The target was an OmpA family protein from Cyanophyceae.

Target sequence: MTDLKAQETSTGILINLPENILFDFDKSNIRPSAKPTLQKLSLLLKNYAKAPVTINGNTDSNGSDAYNRVLSQKRAEAVKNYLVQNFSTNGSQMTAKGWGEKQPIAPNAKSNGADNPAGRQKNRRVEVIISRKS

Starting nanobody, numbered sequentially along the chain: DVQLVESGGGSVQAGGSLRLSCAASGRTDGIDVAAWFRQAPGKEREFVVAINLSDGFASYADSVKGRFTISVDNAKDTVYLQMNSLKPEDTAVYYCAAEGLRGNRIDYTQYWGLGTQVTVSS

In silico complex, binder last:
């Protein structure tokens, strides 16, 4: 189980939730084992109760753009709904958005064209952004 | 093989509505996802909406959310795009796409229609 890692950015606070913590492969239901991580997230969000929060679903490049946009949207909404239903987090402060494969943070393939499983794993994630108000 | 034929395009004033249809024929039993894309002149083709045919869950581009609605008629193998509150920025050729997954998301087959023109005048 991975501790919550919050990172200060120019746009606010970024929390990266890897796929393997939250979901089984190709699934959008939240794993029971993700509950402690999402509980920590809910506590963090209570400290920023008036800040807009964006929940961004992301995939690797495997699969089609259309399929991955649907999967990532489902995953982002699953995280939002879980927070609301299990921890009474304010649903109106959160917006769920699926980006499919269009927001990579690591190369899906190595420079020689070979597959890059480590990069693909980094790309399979849900990012939670607490906006820097003002 | 799957063939996709779009219809319902045309010209409309800003604020108006159009309904696009995408009729599928051929071996449609293997199609898992349907989508609409659009391409304005001189621009790259952009995502509009996709729907998972097994559960009806849809994901929309931000630029169309709240104005466009995708729906499916399984009996007719037809996907619809209801476009309301149209803006001049929605002017484009709209393409229907359909995709079949061969057991996993790595190996898929994608089919495209020839497109239908939508023109929104101010």
């Amino acid at each position: 189980m991975t501790d919550l890692k919050a990172q200060e950015t120019s746009t606010g606070i970024l929390i990266n939730l890897p796929e393997n913590i939250l979901f089984d492969f190709d699934k959008s239901n939240i794993r029971p084992s993700a509950k402690p991580t999402l509980q920590k997230l809910s506590l963090l969000l209570k400290n920023y109760a008036k800040a807009p929060v964006t929940i961004n679903g992301n995939t690797d490049s495997n699969g089609s753009d259309a399929y991955n946009r649907v999967l990532s949207q489902k995953r982002a909404e699953a995280v939002k709904n879980y927070l609301v239903q299990n921890f009474s987090t304010n649903g109106s402060q959160m917006t769920a958005k699926g980006w499919g494969e269009k927001q990579p943070i690591a190369p899906n393939a190595k420079s020689n064209g070979a597959d890059n499983p480590a990069g693909r794993q980094k790309n399979r994630r849900v990012e939670v952004i607490i906006s820097r108000k003002s | 093989d799957v063939q996709l034929v779009e219809s319902g395009g045309g010209s409309v004033q800003a604020g108006g509505s159009l309904r696009l249809s995408c009729a599928a024929s051929g071996r449609t039993d293997g199609i898992d996802v349907a989508a609409w894309f659009r391409q304005a002149p001189g621009k790259e083709r952009e995502f509009v909406v996709a729907i998972n045919l097994s559960d009806g869950f849809a994901s929309y581009a931000d630029s169309v959310k709240g104005r466009f609605t995708i729906s499916v008629d399984n009996a007719k193998d037809t996907v619809y795009l209801q476009m309301n509150s149209l803006k001049p920025e929605d002017t484009a050729v709209y393409y229907c796409a359909a995709e079949g997954l061969r057991g996993n998301r790595i190996d898929y087959t994608q089919y495209w229609g020839l497109g239908t023109q939508v023109t929104v005048s101010s």

All structures and binding outcomes here were computational predictions, and none was measured.

## Mutant 1: F57R+A58S+R105Q

In the binder's CDR2, Phe57 lay against target Gln73, Lys74 and Glu77, and Ala58 grazed Gln73. In CDR3, Arg105 formed a salt bridge with target Asp26, touched Tyr67 and shared a backbone hydrogen bond with Gly63. The mutant's affinity was estimated to be far lower than that of the baseline, here the starting design. No reliable pose emerged. Losing an aromatic contact and a charge pair together was a plausible cause, but the substitutions could not be separated.

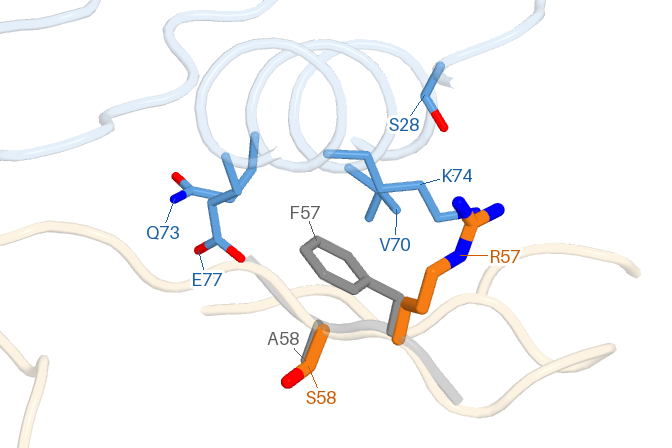
F57R+A58S laid onto the earlier pose, with old side chains gray, new ones orange, and target residues including Gln73, Lys74 and Glu77 blue. Only one of the repeated predictions is pictured each time, with dashes for its possible hydrogen bonds; the text counts only contacts that most of the models share.

## Mutant 2: A58L+S59N

Binder Ala58 only brushed target Gln73, while Ser59 hydrogen-bonded to the backbone of target Arg69 and touched Val70 and Gln73. The predictions made this pair a loser for binding. Its placement was uncertain, although one possibility was that asparagine fitted poorly where the small serine approached the target helix.

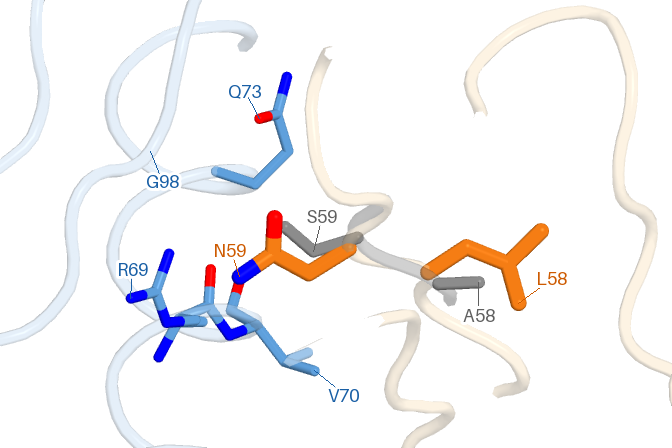
A58L+S59N overlaid on the earlier pose, near target Arg69, Val70 and Gln73.

## Mutant 3: F57M

The ring of binder Phe57 covered target Gln73, Lys74 and Glu77. With F57M, the modelled complex seemed about as tightly bound, and the baseline was retained. Methionine touched target Val70 and Lys74, while binder Arg105 traded packing against target Asp26 for Gly63. A flexible hydrophobic chain could apparently stand in for the ring.

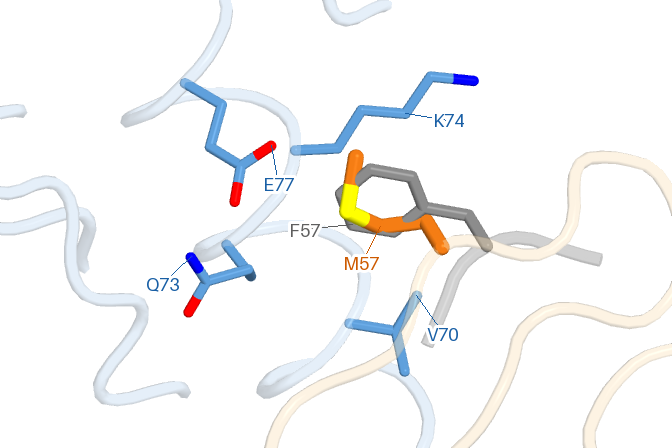
F57M beside target Val70, Gln73, Lys74 and Glu77.

## Mutant 4: I106Q

Ile106 in CDR3 rested against target Asn62. I106Q was predicted to be roughly neutral for binding and was not kept. Glutamine touched the same loop residue, suggesting that this contact did not require a hydrophobic side chain.

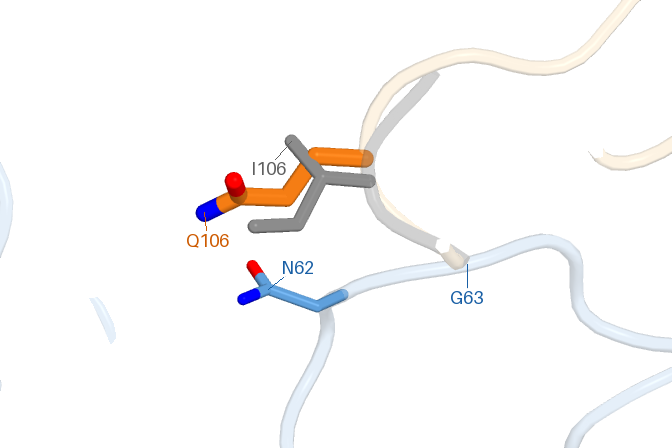
I106Q beside target Asn62 and Gly63.

## Mutant 5: V33I

Val33 in CDR1 contacted target Ala66 and Tyr67. The V33I mutant's estimated affinity was higher than the baseline's, and it became the new baseline. Isoleucine packed against target Tyr67, though no longer against Ala66. Its extra carbon may have fitted the aromatic surface better, but the contacts alone did not explain the gain.

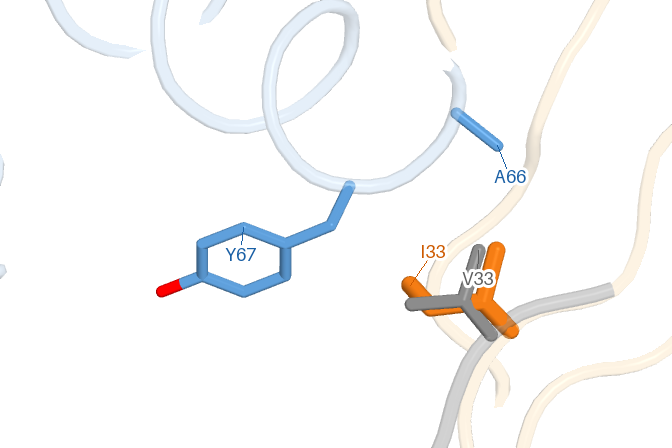
V33I next to target Ala66 and Tyr67.

## Mutant 6: N52D+L101I

Asn52 in CDR2 made only glancing contact with target Val70 and Lys74, and Leu101 in CDR3 leaned on target Tyr67. The pair was a predicted winner for binding, and both substitutions were carried forward. Asp52 formed a salt bridge with target Lys74, and Ile101 kept the tyrosine contact, while binder Asp62 lost its packing against target Lys97. A second carboxylate at Lys74, alongside binder Asp55, was a likely benefit, although neither substitution was tested alone.

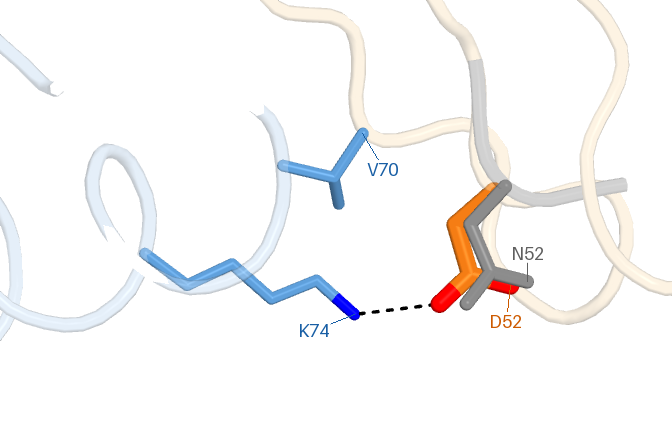
N52D near target Val70 and Lys74.

## Mutant 7: A50N+S59T+Y108R

In CDR2, Ala50 sat against target Ala66, and Ser59 hydrogen-bonded to the target's Arg69 backbone while touching Val70 and Gln73. Tyr108 in CDR3 lay over target Gly63 and Ser64. With these substitutions, the modelled complex seemed far more loosely bound. The nanobody adopted a different pose: Asn50 hydrogen-bonded to target Gln73, Thr59 lacked the backbone bond, and Arg108 met target Trp99 close to the positive Lys97. Crowding and charge repulsion could both have contributed.

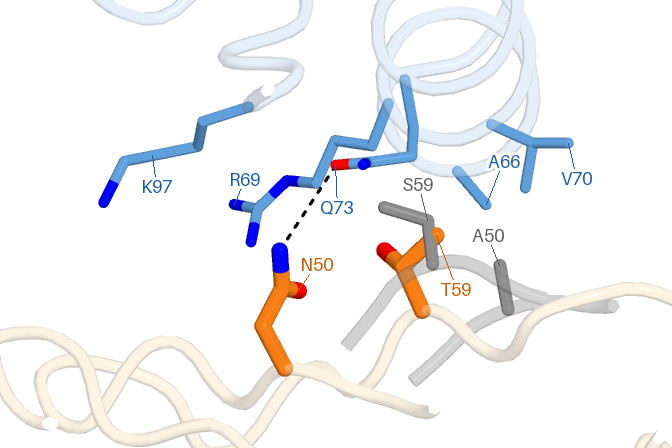
A50N+S59T among target Ala66, Arg69, Val70, Gln73 and Lys97.

## Mutant 8: A50Y

The methyl group of binder Ala50 faced target Ala66. A50Y was expected to be highly detrimental to binding relative to the baseline. No dependable pose was obtained. The likeliest explanation was that a close alanine-to-alanine contact left no room for an aromatic ring.

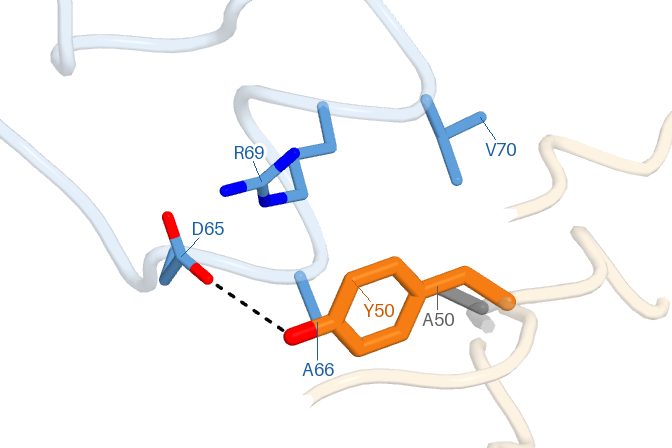
A50Y with target Asp65, Ala66, Arg69 and Val70.

## Mutant 9: A35Y+D55E

Ala35 in CDR1 just reached target Ala66, and Asp55 in CDR2 formed a salt bridge with target Lys74. Affinity was estimated to fall far below the baseline's, and the complex could not be modelled with confidence. Since glutamate preserved the charge, added bulk near target Ala66 was the stronger suspect, though the longer acid might also have fitted poorly.

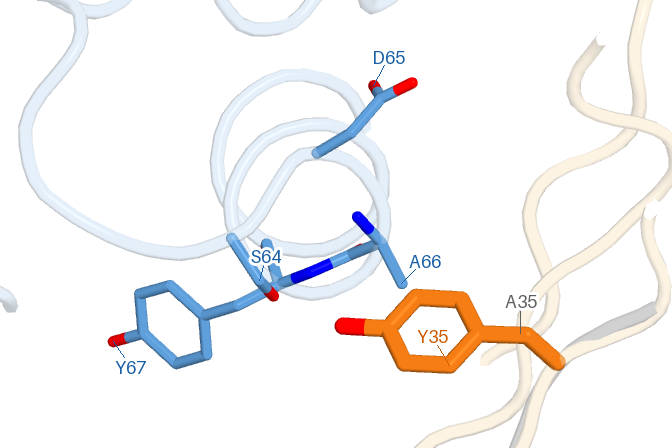
A35Y superimposed on the earlier pose, near target Ser64, Asp65, Ala66 and Tyr67.

## Mutant 10: N104K

Asn104 in CDR3 had marginal contact with target Asp26. The predictions rated N104K about neutral for binding, and it was not adopted. Lysine found no consistent partner, while binder Asp62 regained packing against target Lys97. The nearby acid evidently did not guarantee a salt bridge for a new positive charge.

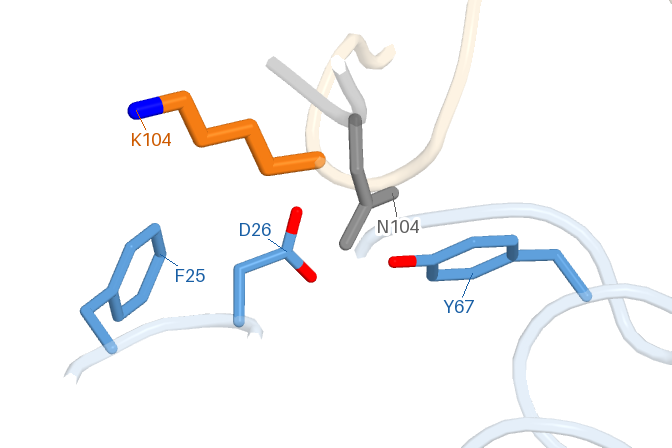
N104K near target Phe25, Asp26 and Tyr67.

## Mutant 11: D55G

Binder Asp55 was paired with target Lys74. With D55G, the computed complex seemed more loosely bound. Glycine made no stable contact, suggesting that this salt bridge mattered even with binder Asp52 present. Greater loop flexibility may have added to the cost.

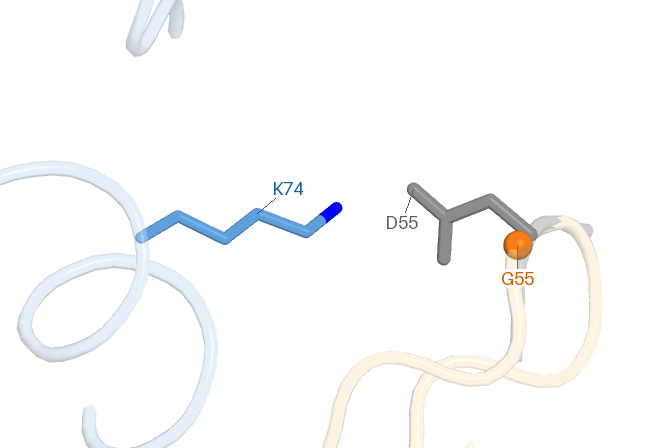
D55G beside target Lys74.

## Mutant 12: I33M+F57V

Binder Ile33 touched target Tyr67, and binder Phe57 spanned target Gln73, Lys74 and Glu77. The pair was predicted to be severely detrimental to binding, and it gave no trustworthy pose. Short, branched valine may have failed to cover a surface that phenylalanine and methionine could reach, but I33M could also have been responsible.

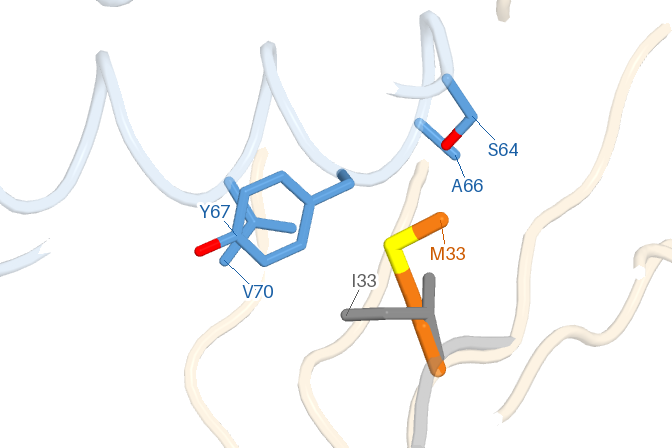
I33M laid onto the earlier pose, with target Ser64, Ala66, Tyr67 and Val70.

## Mutant 13: F57Y

This substitution added a hydroxyl to binder Phe57, which lay along target Gln73, Lys74 and Glu77. The mutant's affinity was estimated to be lower than the baseline's. Tyrosine kept those contacts and added a hydrogen bond to target Glu77, so the contacts did not account for the loss. Stripping water from the polar groups may have cost more than the bond returned.

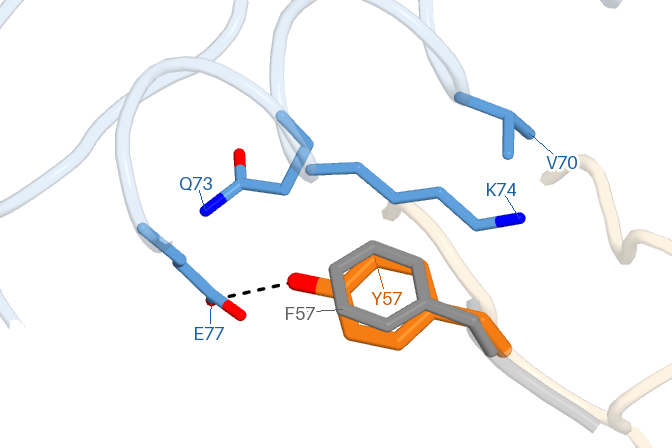
F57Y against target Val70, Gln73, Lys74 and Glu77.

## Mutant 14: D55N+I101L

Binder Asp55 paired with target Lys74, and binder Ile101 contacted target Tyr67. This mutant came out a heavy loser in predicted binding. Neutral Asn55 scarcely reached the lysine, while the restored Leu101 still met the tyrosine. Losing the salt bridge probably hurt, as with D55G, but the larger drop could have reflected either the asparagine or the return to leucine.

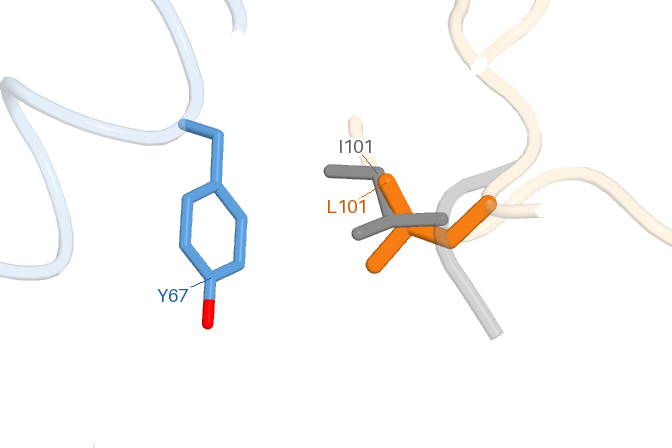
I101L beside target Tyr67.

## Mutant 15: I31L+I101P+I106T

Ile31 in CDR1 had no consistent target contact. In CDR3, Ile101 touched target Tyr67 and Ile106 touched target Asn62. With all three substitutions, the modelled complex seemed more tightly bound, and it became the baseline.

Neither Leu31 nor Pro101 engaged the target steadily, and Thr106 kept the asparagine contact. The new contacts lay elsewhere: binder Ile33 reached target Ala66, binder Arg102 settled against target Tyr67, and binder Tyr108 hydrogen-bonded to the target's Ser64 backbone. Proline restricts backbone motion and may have favored a better-fitting CDR3 shape, although its effect was not isolated.

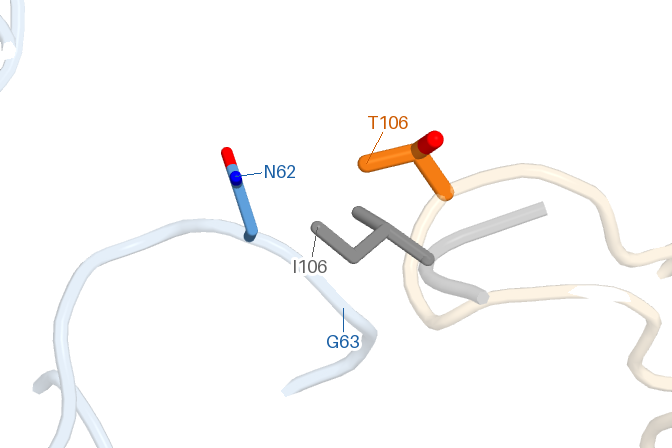
I106T next to target Asn62 and Gly63.

## Mutant 16: E99P+R102K

Glu99 and Arg102 in CDR3 both hydrogen-bonded to target Ser64, and Arg102 also lay against target Tyr67. The pair was expected to be detrimental to binding relative to the baseline. Pro99 touched the serine without a hydrogen bond, and Lys102 had no lasting contact.

Binder Tyr108 gained packing and a hydrogen bond with target Asn62, which binder Thr106 no longer packed against. Binder Ser59 lost its bond to the target's Arg69 backbone, and binder Arg105 lost a salt bridge with target Asp60. Disturbing the polar network around the serine appeared to affect the wider interface.

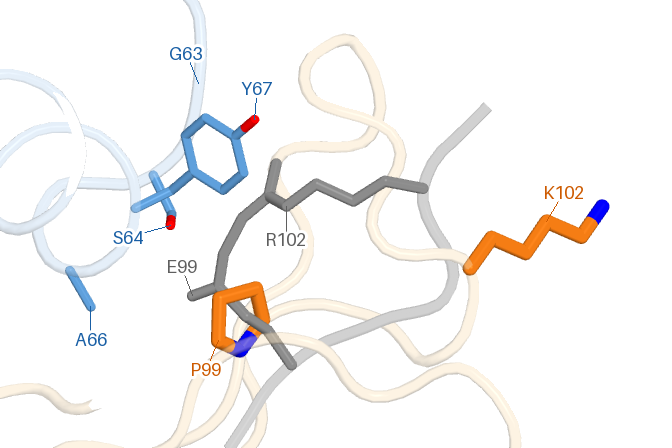
E99P+R102K near target Gly63, Ser64, Ala66 and Tyr67.

## Mutant 17: I33M+F57T+A58V

Binder Ile33 now contacted target Ala66, Tyr67 and Val70. Binder Phe57 covered target Gln73, Lys74 and Glu77, with its neighbor Ala58 skimming Gln73. Estimated affinity was far lower than the baseline's, and the pose was unresolved. As in mutant 12, methionine at binder position 33 came with a short, branched residue at 57, so their effects remained entangled.

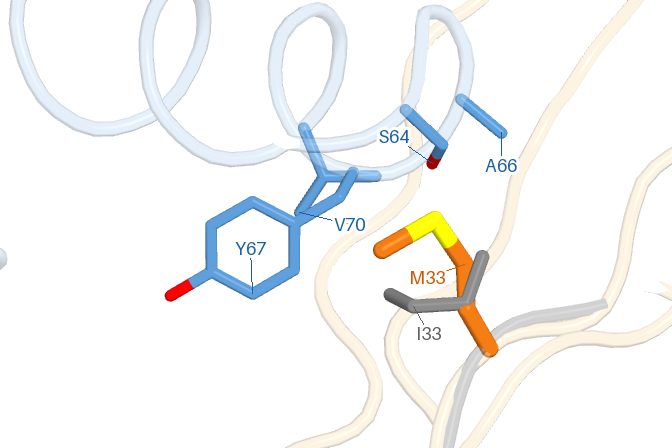
I33M overlaid on the earlier pose, beside target Ser64, Ala66, Tyr67 and Val70.

## Final design

Mutant 15 was the best overall. It carried I31L+V33I+N52D+L101P+I106T relative to the start and was predicted to bind far better, with a confidently modelled interface.

Final sequence: DVQLVESGGGSVQAGGSLRLSCAASGRTDGLDIAAWFRQAPGKEREFVVAIDLSDGFASYADSVKGRFTISVDNAKDTVYLQMNSLKPEDTAVYYCAAEGPRGNRTDYTQYWGLGTQVTVSS

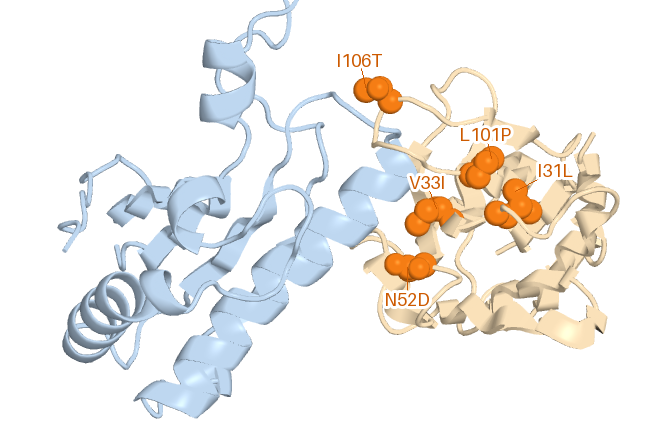
The whole final complex, with the target pale blue, the binder pale orange, and side chains that differed from the start as orange spheres.

## What the predictions favored

Along the target helix, the predictions favored aspartates at binder positions 52 and 55, both paired with target Lys74. They also favored hydrophobic side chains at 33 and 57: isoleucine against target Ala66, Tyr67 and Val70, and phenylalanine over Gln73, Lys74 and Glu77, with methionine comparable at 57 in the starting design. Small binder residues suited the close approaches, with Ala35 and Ala50 near target Ala66 and Ser59 bonded to the target's Arg69 backbone. Framework Phe47 and Asp62 met target Arg69 and Lys97, respectively, but were never varied.

At the target's loops, the favored partner was a polar CDR3. Binder Glu99, Arg102 and Tyr108 hydrogen-bonded to target Ser64, while binder Arg105 formed salt bridges with target Asp26 and Asp60. Proline at binder position 101 accompanied this arrangement, and positions 104 and 106 tolerated the changes tried.

The clearest things to avoid in the binder were bulk at 50, loss of the acid at 55 and tyrosine at 57. Bulk at 35, short branched residues at 57, and replacement of Ser59 or the CDR3 polar contacts also looked unfavorable, though these were tested only alongside other substitutions.